Side-chain swaps in a nanobody against a Paenibacillus transporter

The nanobody covered a patch of strands on a transporter from Paenibacillus, rich in aromatic and aliphatic side chains, along with an adjoining loop that carried an arginine. All structures and binding effects here came from a model's predictions, and none was measured.

Target sequence: MSYMYPTPHFGPPPGHPSPPHGHHLPPVFPPPHFEPPIPAHFVNPRAISHCLFRNTFVWLNNGNRFWFFPTSVGFATVSGFWWTGRFWLVFVLPLREIRSFTCF

Starting nanobody: QVQLVESGGGLVQAGGSLRLSCVVSGSVSSLSVTGWYRQAPGKQRELVAAINFQGFTYYVDSVKGRFTISKDNAKKTVYLQMNSLKPEDTADYFCNLLQFRRGLEEVWGQGTQVTVSS

Folding the sequences together gives this model.
């Protein structure tokens, strides 16, 4: 079996959404393998700005929970990378949807 | 229960194009990512492209600029447009759904064969 030449890289195809703050790269390593306990006290969602560029575990009001890597906080959203279980993917998370978080 | 049905595979000459479709039936979480994987004979299954519910995309380097993933929410369909096809793109192509409800859930389609002749 012969190895084929790699194709040249091209930028993202036209028409897909621009990544938030397109100069940020995802983390090199996967997040921690554990799921932390949810904090017992109220957590103001805007305090996620203290977790920028840190592995942050997020609980949403709808019961979803996941590792996130925040890169910026806007007026009503936090932008960053969501761990899909296999790779980091750009994700824009509304602050009002955050029940709690803890960063490391 | 979610099901994924792929279609659009076939035989095509090198340099040609195909569009794969993945029809998603059932209830899908808003926190989800749909992707295309491929597996050539004797090789491991590898990610090709992915799109999340917000429309953000990911591509492996070997297909950037040639393949485009997109979705039509009204038809519950995710597409893979494959242009400038090469013999090394020959594989079974599988649609995949990753979704978060209380944890990671994964669903696979049955696959559609793509054969690129020189």
């Amino acid at each position: 079996m012969s190895y084929m030449y790699p194709t040249p890289h091209f930028g993202p195809p036209p028409g897909h959404p621009s990544p938030p703050h397109g100069h940020h790269l995802p983390p090199v390593f996967p997040p921690p393998h554990f799921e932390p306990p949810i904090p017992a006290h109220f957590v103001n969602p805007r305090a996620i700005s203290h977790c920028l560029f840190r592995n942050t575990f997020v609980w949403l009001n709808n019961g979803n929970r996941f590792w996130f890597f925040p890169t910026s906080v806007g007026f009503a959203t936090v932008s960053g990378f969501w761990w899909t279980g296999r790779f980091w993917l750009v994700f824009v998370l509304p602050l009002r949807e955050i029940r709690s978080f803890t960063c490391f | 229960q979610v099901q994924l049905v792929e279609s659009g595979g076939g035989l095509v000459q090198a340099g040609g194009s195909l569009r794969l479709s993945c029809v998603v039936s059932g209830s899908v979480s808003s926190l989800s990512v749909t992707g295309w994987y491929r597996q050539a004979p004797g090789k491991q299954r590898e990610l090709v492209a992915a799109i999340n519910f917000q429309g953000f995309t990911y591509y492996v380097d070997s297909v950037k600029g040639r393949f485009t993933i997109s979705k039509d929410n009204a038809k519950k369909t995710v597409y893979l447009q494959m242009n400038s096809l090469k013999p090394e793109d020959t594989a079974d192509y599988f649609c995949n759904l990753l979704q978060f409800r209380r944890g990671l859930e994964e669903v696979w389609g049955q696959g559609t064969q793509v054969t690129v002749s020189s």

Numbering ran sequentially along each chain, with no antibody scheme. At the start, binder L31, V33 and F100 surrounded target W82, while CDR2 lay along target L89 to V92. Binder L47 and A50 rested on target F87. Target R86 formed a hydrogen bond with binder Y37 and a salt bridge with binder E106. Each candidate was built on and compared with the working design, the best so far.

1. N52S, in CDR2, ranked better and became the working design. The asparagine had touched target L89 and hydrogen-bonded to the backbone of target V90. Serine kept only the L89 contact, but the binder shifted and its Y58 reached target P8. A smaller side chain may have let the loop settle more comfortably.

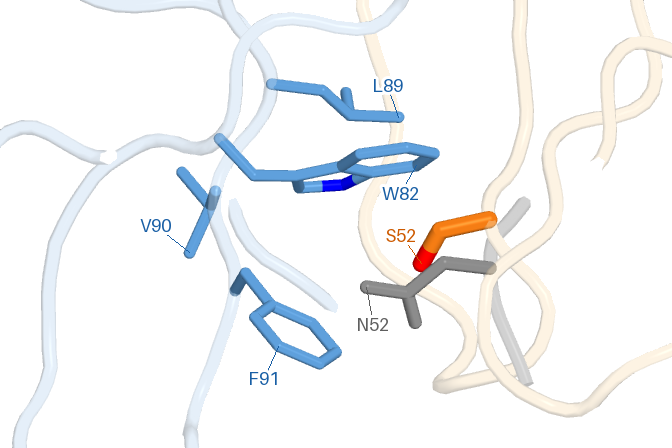
N52S, with the old side chain in gray, the new one in orange, and target W82, L89, V90 and F91 in blue. These views use one predicted model apiece and draw its polar contacts as dashes; only those that persist from model to model count as bonds in the text.

2. A50Q with S52L, both in CDR2, ranked far worse. The small originals had rested on target F87 and L89, respectively, and the candidate could not be placed reliably. Crowding was plausible, though either swap could have been responsible.

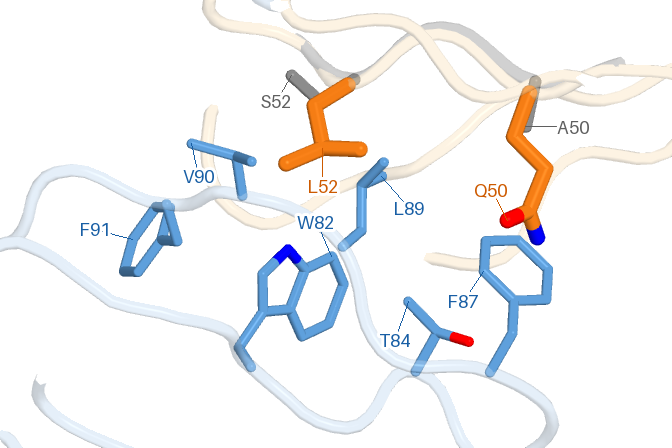
A50Q and S52L laid onto the earlier pose, near target F87 and L89.

3. With G55I and Y59R in CDR2, predicted affinity was lower. Position 55 made no lasting contact before or after. Arginine lost the tyrosine's contact with target H9, and binder F100 parted from target F66. These losses may have mattered, but the swaps were not tested separately.

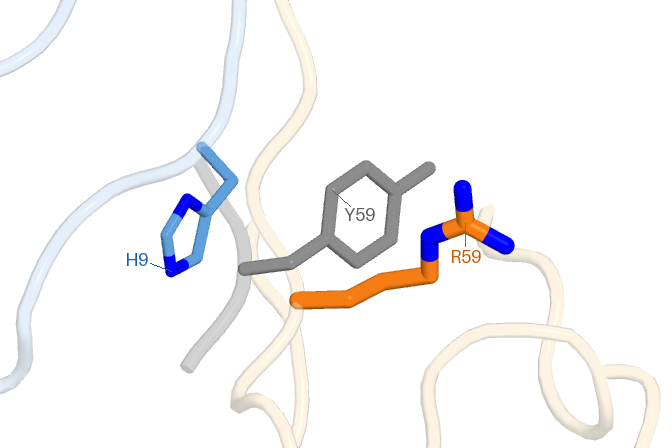
Y59R beside target H9.

4. Q54L, in CDR2, was strongly disfavored by the calculation. Glutamine had lain against target F91 and hydrogen-bonded to the backbone of target V92. A leucine side chain cannot make that bond, which may explain why no dependable pose emerged.

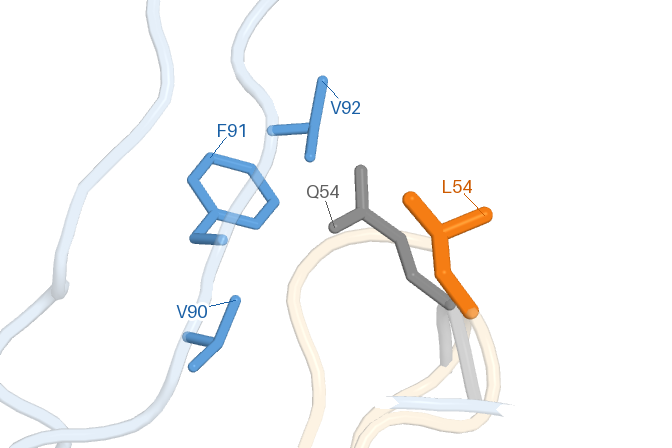
Q54L laid onto the earlier pose, with target V90, F91 and V92.

5. V33M, in CDR1, was predicted to bind much more weakly. Valine had nestled among target W82, T84, F87 and L89. With methionine the binder's placement was uncertain, perhaps because the longer side chain did not fit.

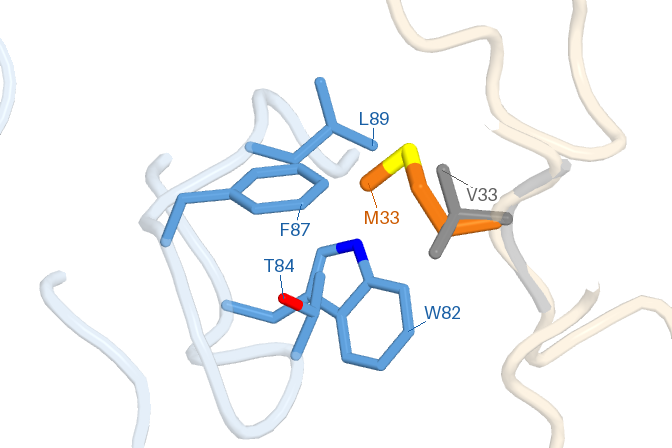
V33M overlaid on the earlier pose, among target W82, T84, F87 and L89.

6. The CDR2 pair F56L and Y58N ranked worse. Binder F56 had covered target V90 and V92, and binder Y58 had touched target P8. No convincing complex was predicted, possibly because one or both rings supplied needed nonpolar surface.

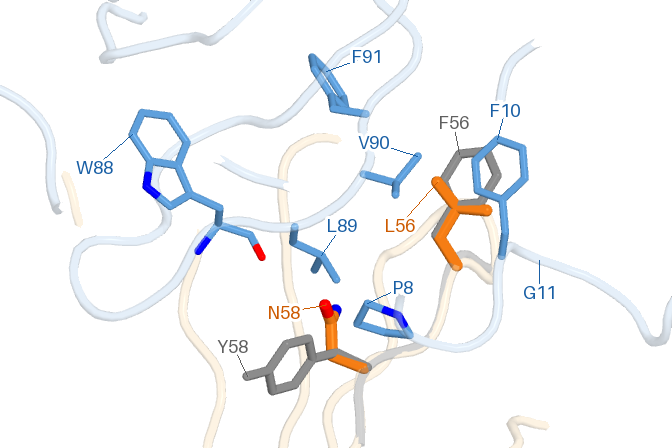
F56L and Y58N on the earlier pose, near target P8 and V90.

7. L31A in CDR1, combined with F56L, was expected to give a much weaker binder. Binder L31 had sat against target F66, W82 and F91, an aromatic cluster that alanine would probably leave underfilled. With the ring at 56 also gone and the pose unresolved, the loss could not be assigned to L31A alone.

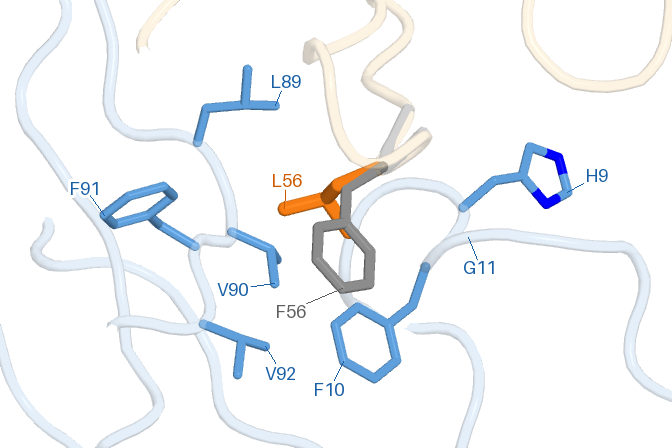
F56L on the earlier pose, near target V90 and V92.

8. V33I was disfavored by the calculation. Isoleucine added just one carbon where valine had met target W82, T84, F87 and L89, yet the binder no longer had a trustworthy pose. This CDR1 site appeared sensitive to small changes in shape.

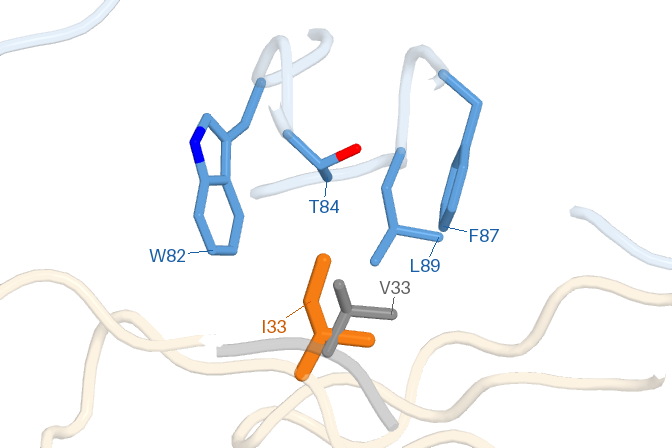
V33I among target W82, T84, F87 and L89.

9. V33L, together with F100W in CDR3, was predicted to bind more tightly, and both swaps entered the working design. In a shifted pose, leucine touched only target T84 and F87. Tryptophan stayed on target W82, exchanged target F66 for T84, and made a backbone hydrogen bond to target N64. The larger ring and new bond may have outweighed the lost contacts of binder A50 with target F87 and binder Y58 with target P8, although neither swap was isolated.

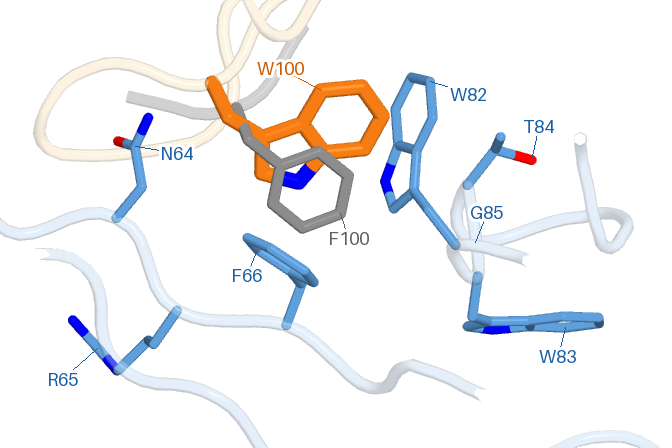
F100W with target N64, F66, W82 and T84.

10. L31F in CDR1 with S52K in CDR2 ranked far worse. Leucine had fitted against target N64, F66, W82 and F91, while serine only grazed target W82 and L89. Both replacements were bulkier, and the lack of a reliable pose suggested that at least one had too little room.

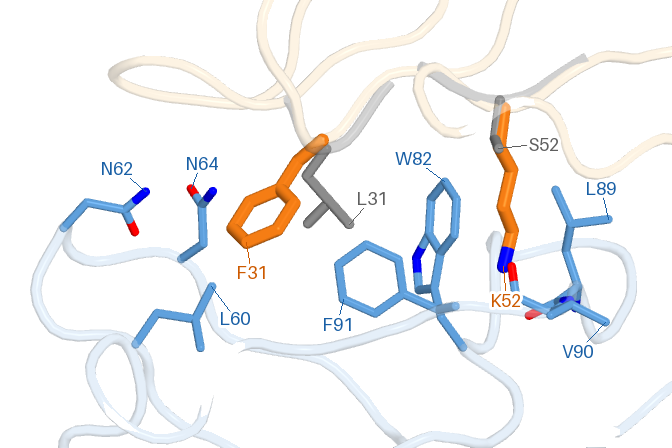
L31F and S52K on the earlier pose, near target N64, W82, L89 and F91.

11. Predicted affinity was far lower for F56Y in CDR2 with W100Y in CDR3. Position 56 kept target V90 but left L89 and V92 for P20 and H23. Binder Y100 touched target N64, R65 and W82 and bonded to the R65 backbone, without the earlier bond to N64. As the binder moved, its L33 traded target T84 for L89, its L98 met T84, and its Y58 left target F87. So broad a rearrangement obscured each swap's share.

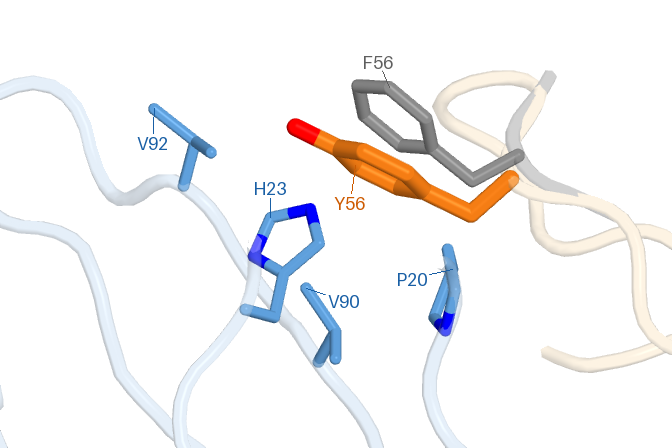
F56Y with target P20, H23, V90 and V92, the old binder laid onto the new pose.

12. The calculation strongly disfavored L33S in CDR1 with R101N in CDR3. Leucine had leaned on target T84 and F87, whereas arginine had only brushed target N64. Losing nonpolar contact at 33 seemed the likelier cause, but the pair gave no clear pose to inspect.

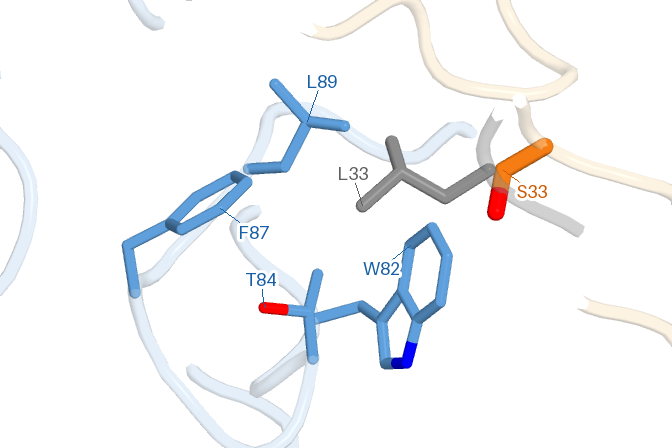
L33S on the earlier pose, among target W82, T84, F87 and L89.

13. L33I alone was predicted to bind much more weakly. Isoleucine kept target T84 and F87 and added W82 and L89, and a shift returned binder A50 to target F87. The contacts did not explain the result, but isoleucine had now ranked below both valine and leucine here.

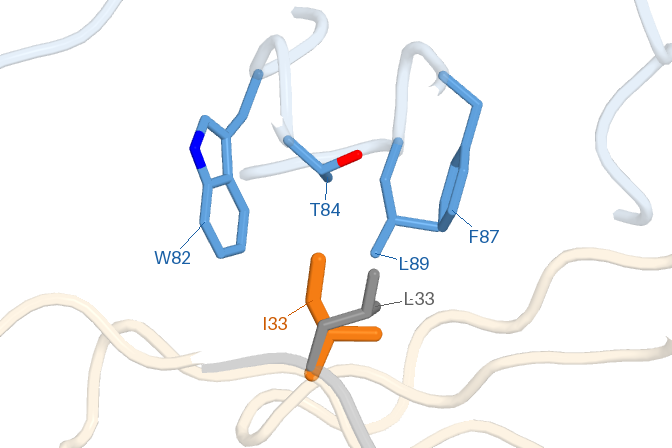
L33I with target W82, T84, F87 and L89, the old binder laid onto the new pose.

14. F56Y by itself ranked far worse. The binder shifted, and the ring kept target V90 and V92 but lost L89. The added hydroxyl may have suited this nonpolar strand poorly. This swap could have accounted for candidate 11, leaving the effect of W100Y unknown.

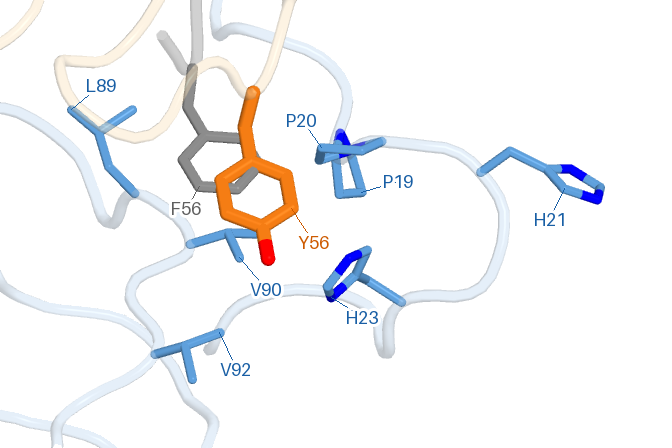
F56Y near target L89, V90 and V92.

15. Q54V, in CDR2, was expected to be a far weaker binder. Glutamine had touched target F91 and V92 and bonded to the V92 backbone. Valine, like leucine earlier, left the placement unsettled, supporting the inference that this site needed the reach and hydrogen bonding of the amide.

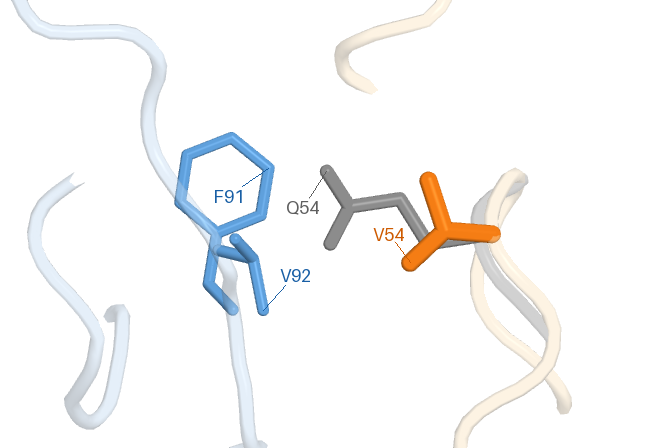
Q54V on the earlier pose, beside target F91 and V92.

16. Predicted affinity was higher for the reversion L33V with L104R in CDR3, and both were carried forward. Valine met target W82 and L89 instead of T84 and F87. Binder L104 had made no consistent contact, but arginine hydrogen-bonded to the backbone of target T84, despite approaching the like charge of target R86. The shifted pose also set binder A50 on target F87 and binder S52 on target L89. The new bond, the repacking or both may have helped.

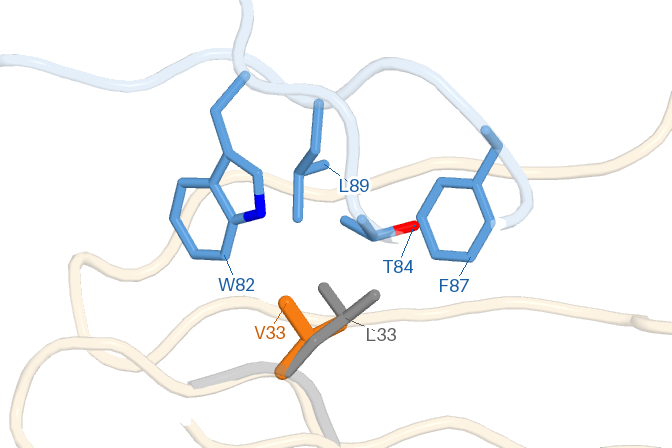
L33V with target W82, T84, F87 and L89, the old binder laid onto the new pose.

17. S32Y, in CDR1, was favored by the calculation and joined the working design. Like serine, tyrosine only skimmed target W82, so the benefit was probably indirect. The binder shifted, bringing its F53 onto target W82 and F91 and easing its R104 away from target R86, although its W100 lost the backbone bond to target N64.

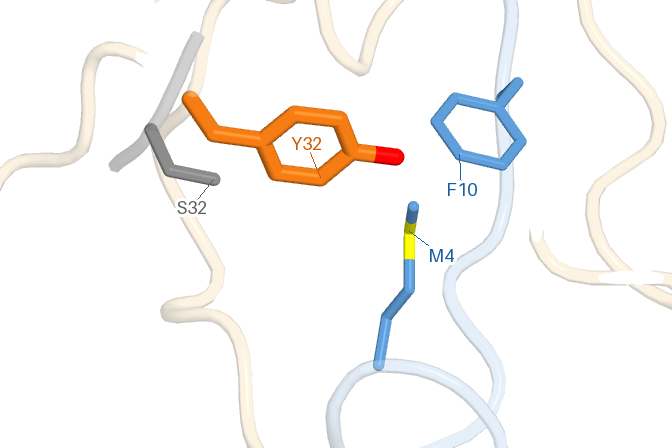
S32Y with target M4 and F10.

18. L31I in CDR1 with F56M in CDR2 ranked worse and was not kept. Isoleucine retained target W82 but lost N64, F66 and F91. Methionine kept target V90 and traded V92 for P19, and binder S52 left target L89 as the pose moved. Thinner cover of the aromatic cluster was a plausible cause, though the swaps were not separated.

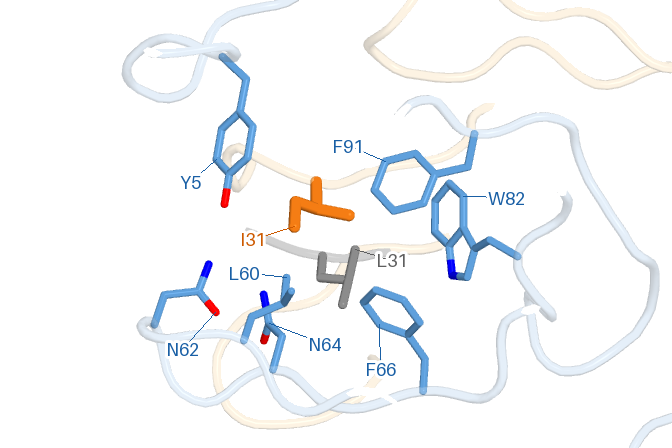
L31I with target N64, F66, W82 and F91.

Candidate 17 was the best overall and ranked far better than the start, with a confidently predicted interface. It carried S32Y, N52S, F100W and L104R, with valine restored at 33.

Final nanobody: QVQLVESGGGLVQAGGSLRLSCVVSGSVSSLYVTGWYRQAPGKQRELVAAISFQGFTYYVDSVKGRFTISKDNAKKTVYLQMNSLKPEDTADYFCNLLQWRRGREEVWGQGTQVTVSS

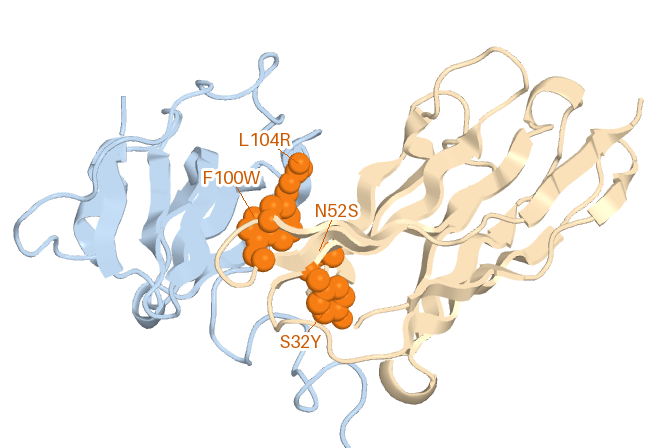
The final complex, with the target in pale blue, the binder in pale orange, and side chains that differ from the start as orange spheres.

Against this target, the predictions favored closely fitted nonpolar side chains around target W82 and along target L89 to V92. On the binder, that meant leucine at 31, valine at 33 (or leucine, seen only alongside W100), phenylalanine at 56, and F53 and W100 against target W82. Small residues at 50 and 52 suited target F87 and L89, and tyrosine at 32 seemed to help through the pose.

The favored designs also kept polar anchors: binder Q54 on the backbone of target V92, binder R104 on the backbone of target T84, and binder Y37 and E106, which were never varied, on target R86. W100 and R104 each arrived with another swap, so their separate worth remained uncertain. The predictions argued against methionine or isoleucine at 33, aliphatic residues at 54 and tyrosine at 56. Paired swaps gave less direct warnings against bulk at 50 and 52, serine at 33, replacing L31 and removing the ring at 56.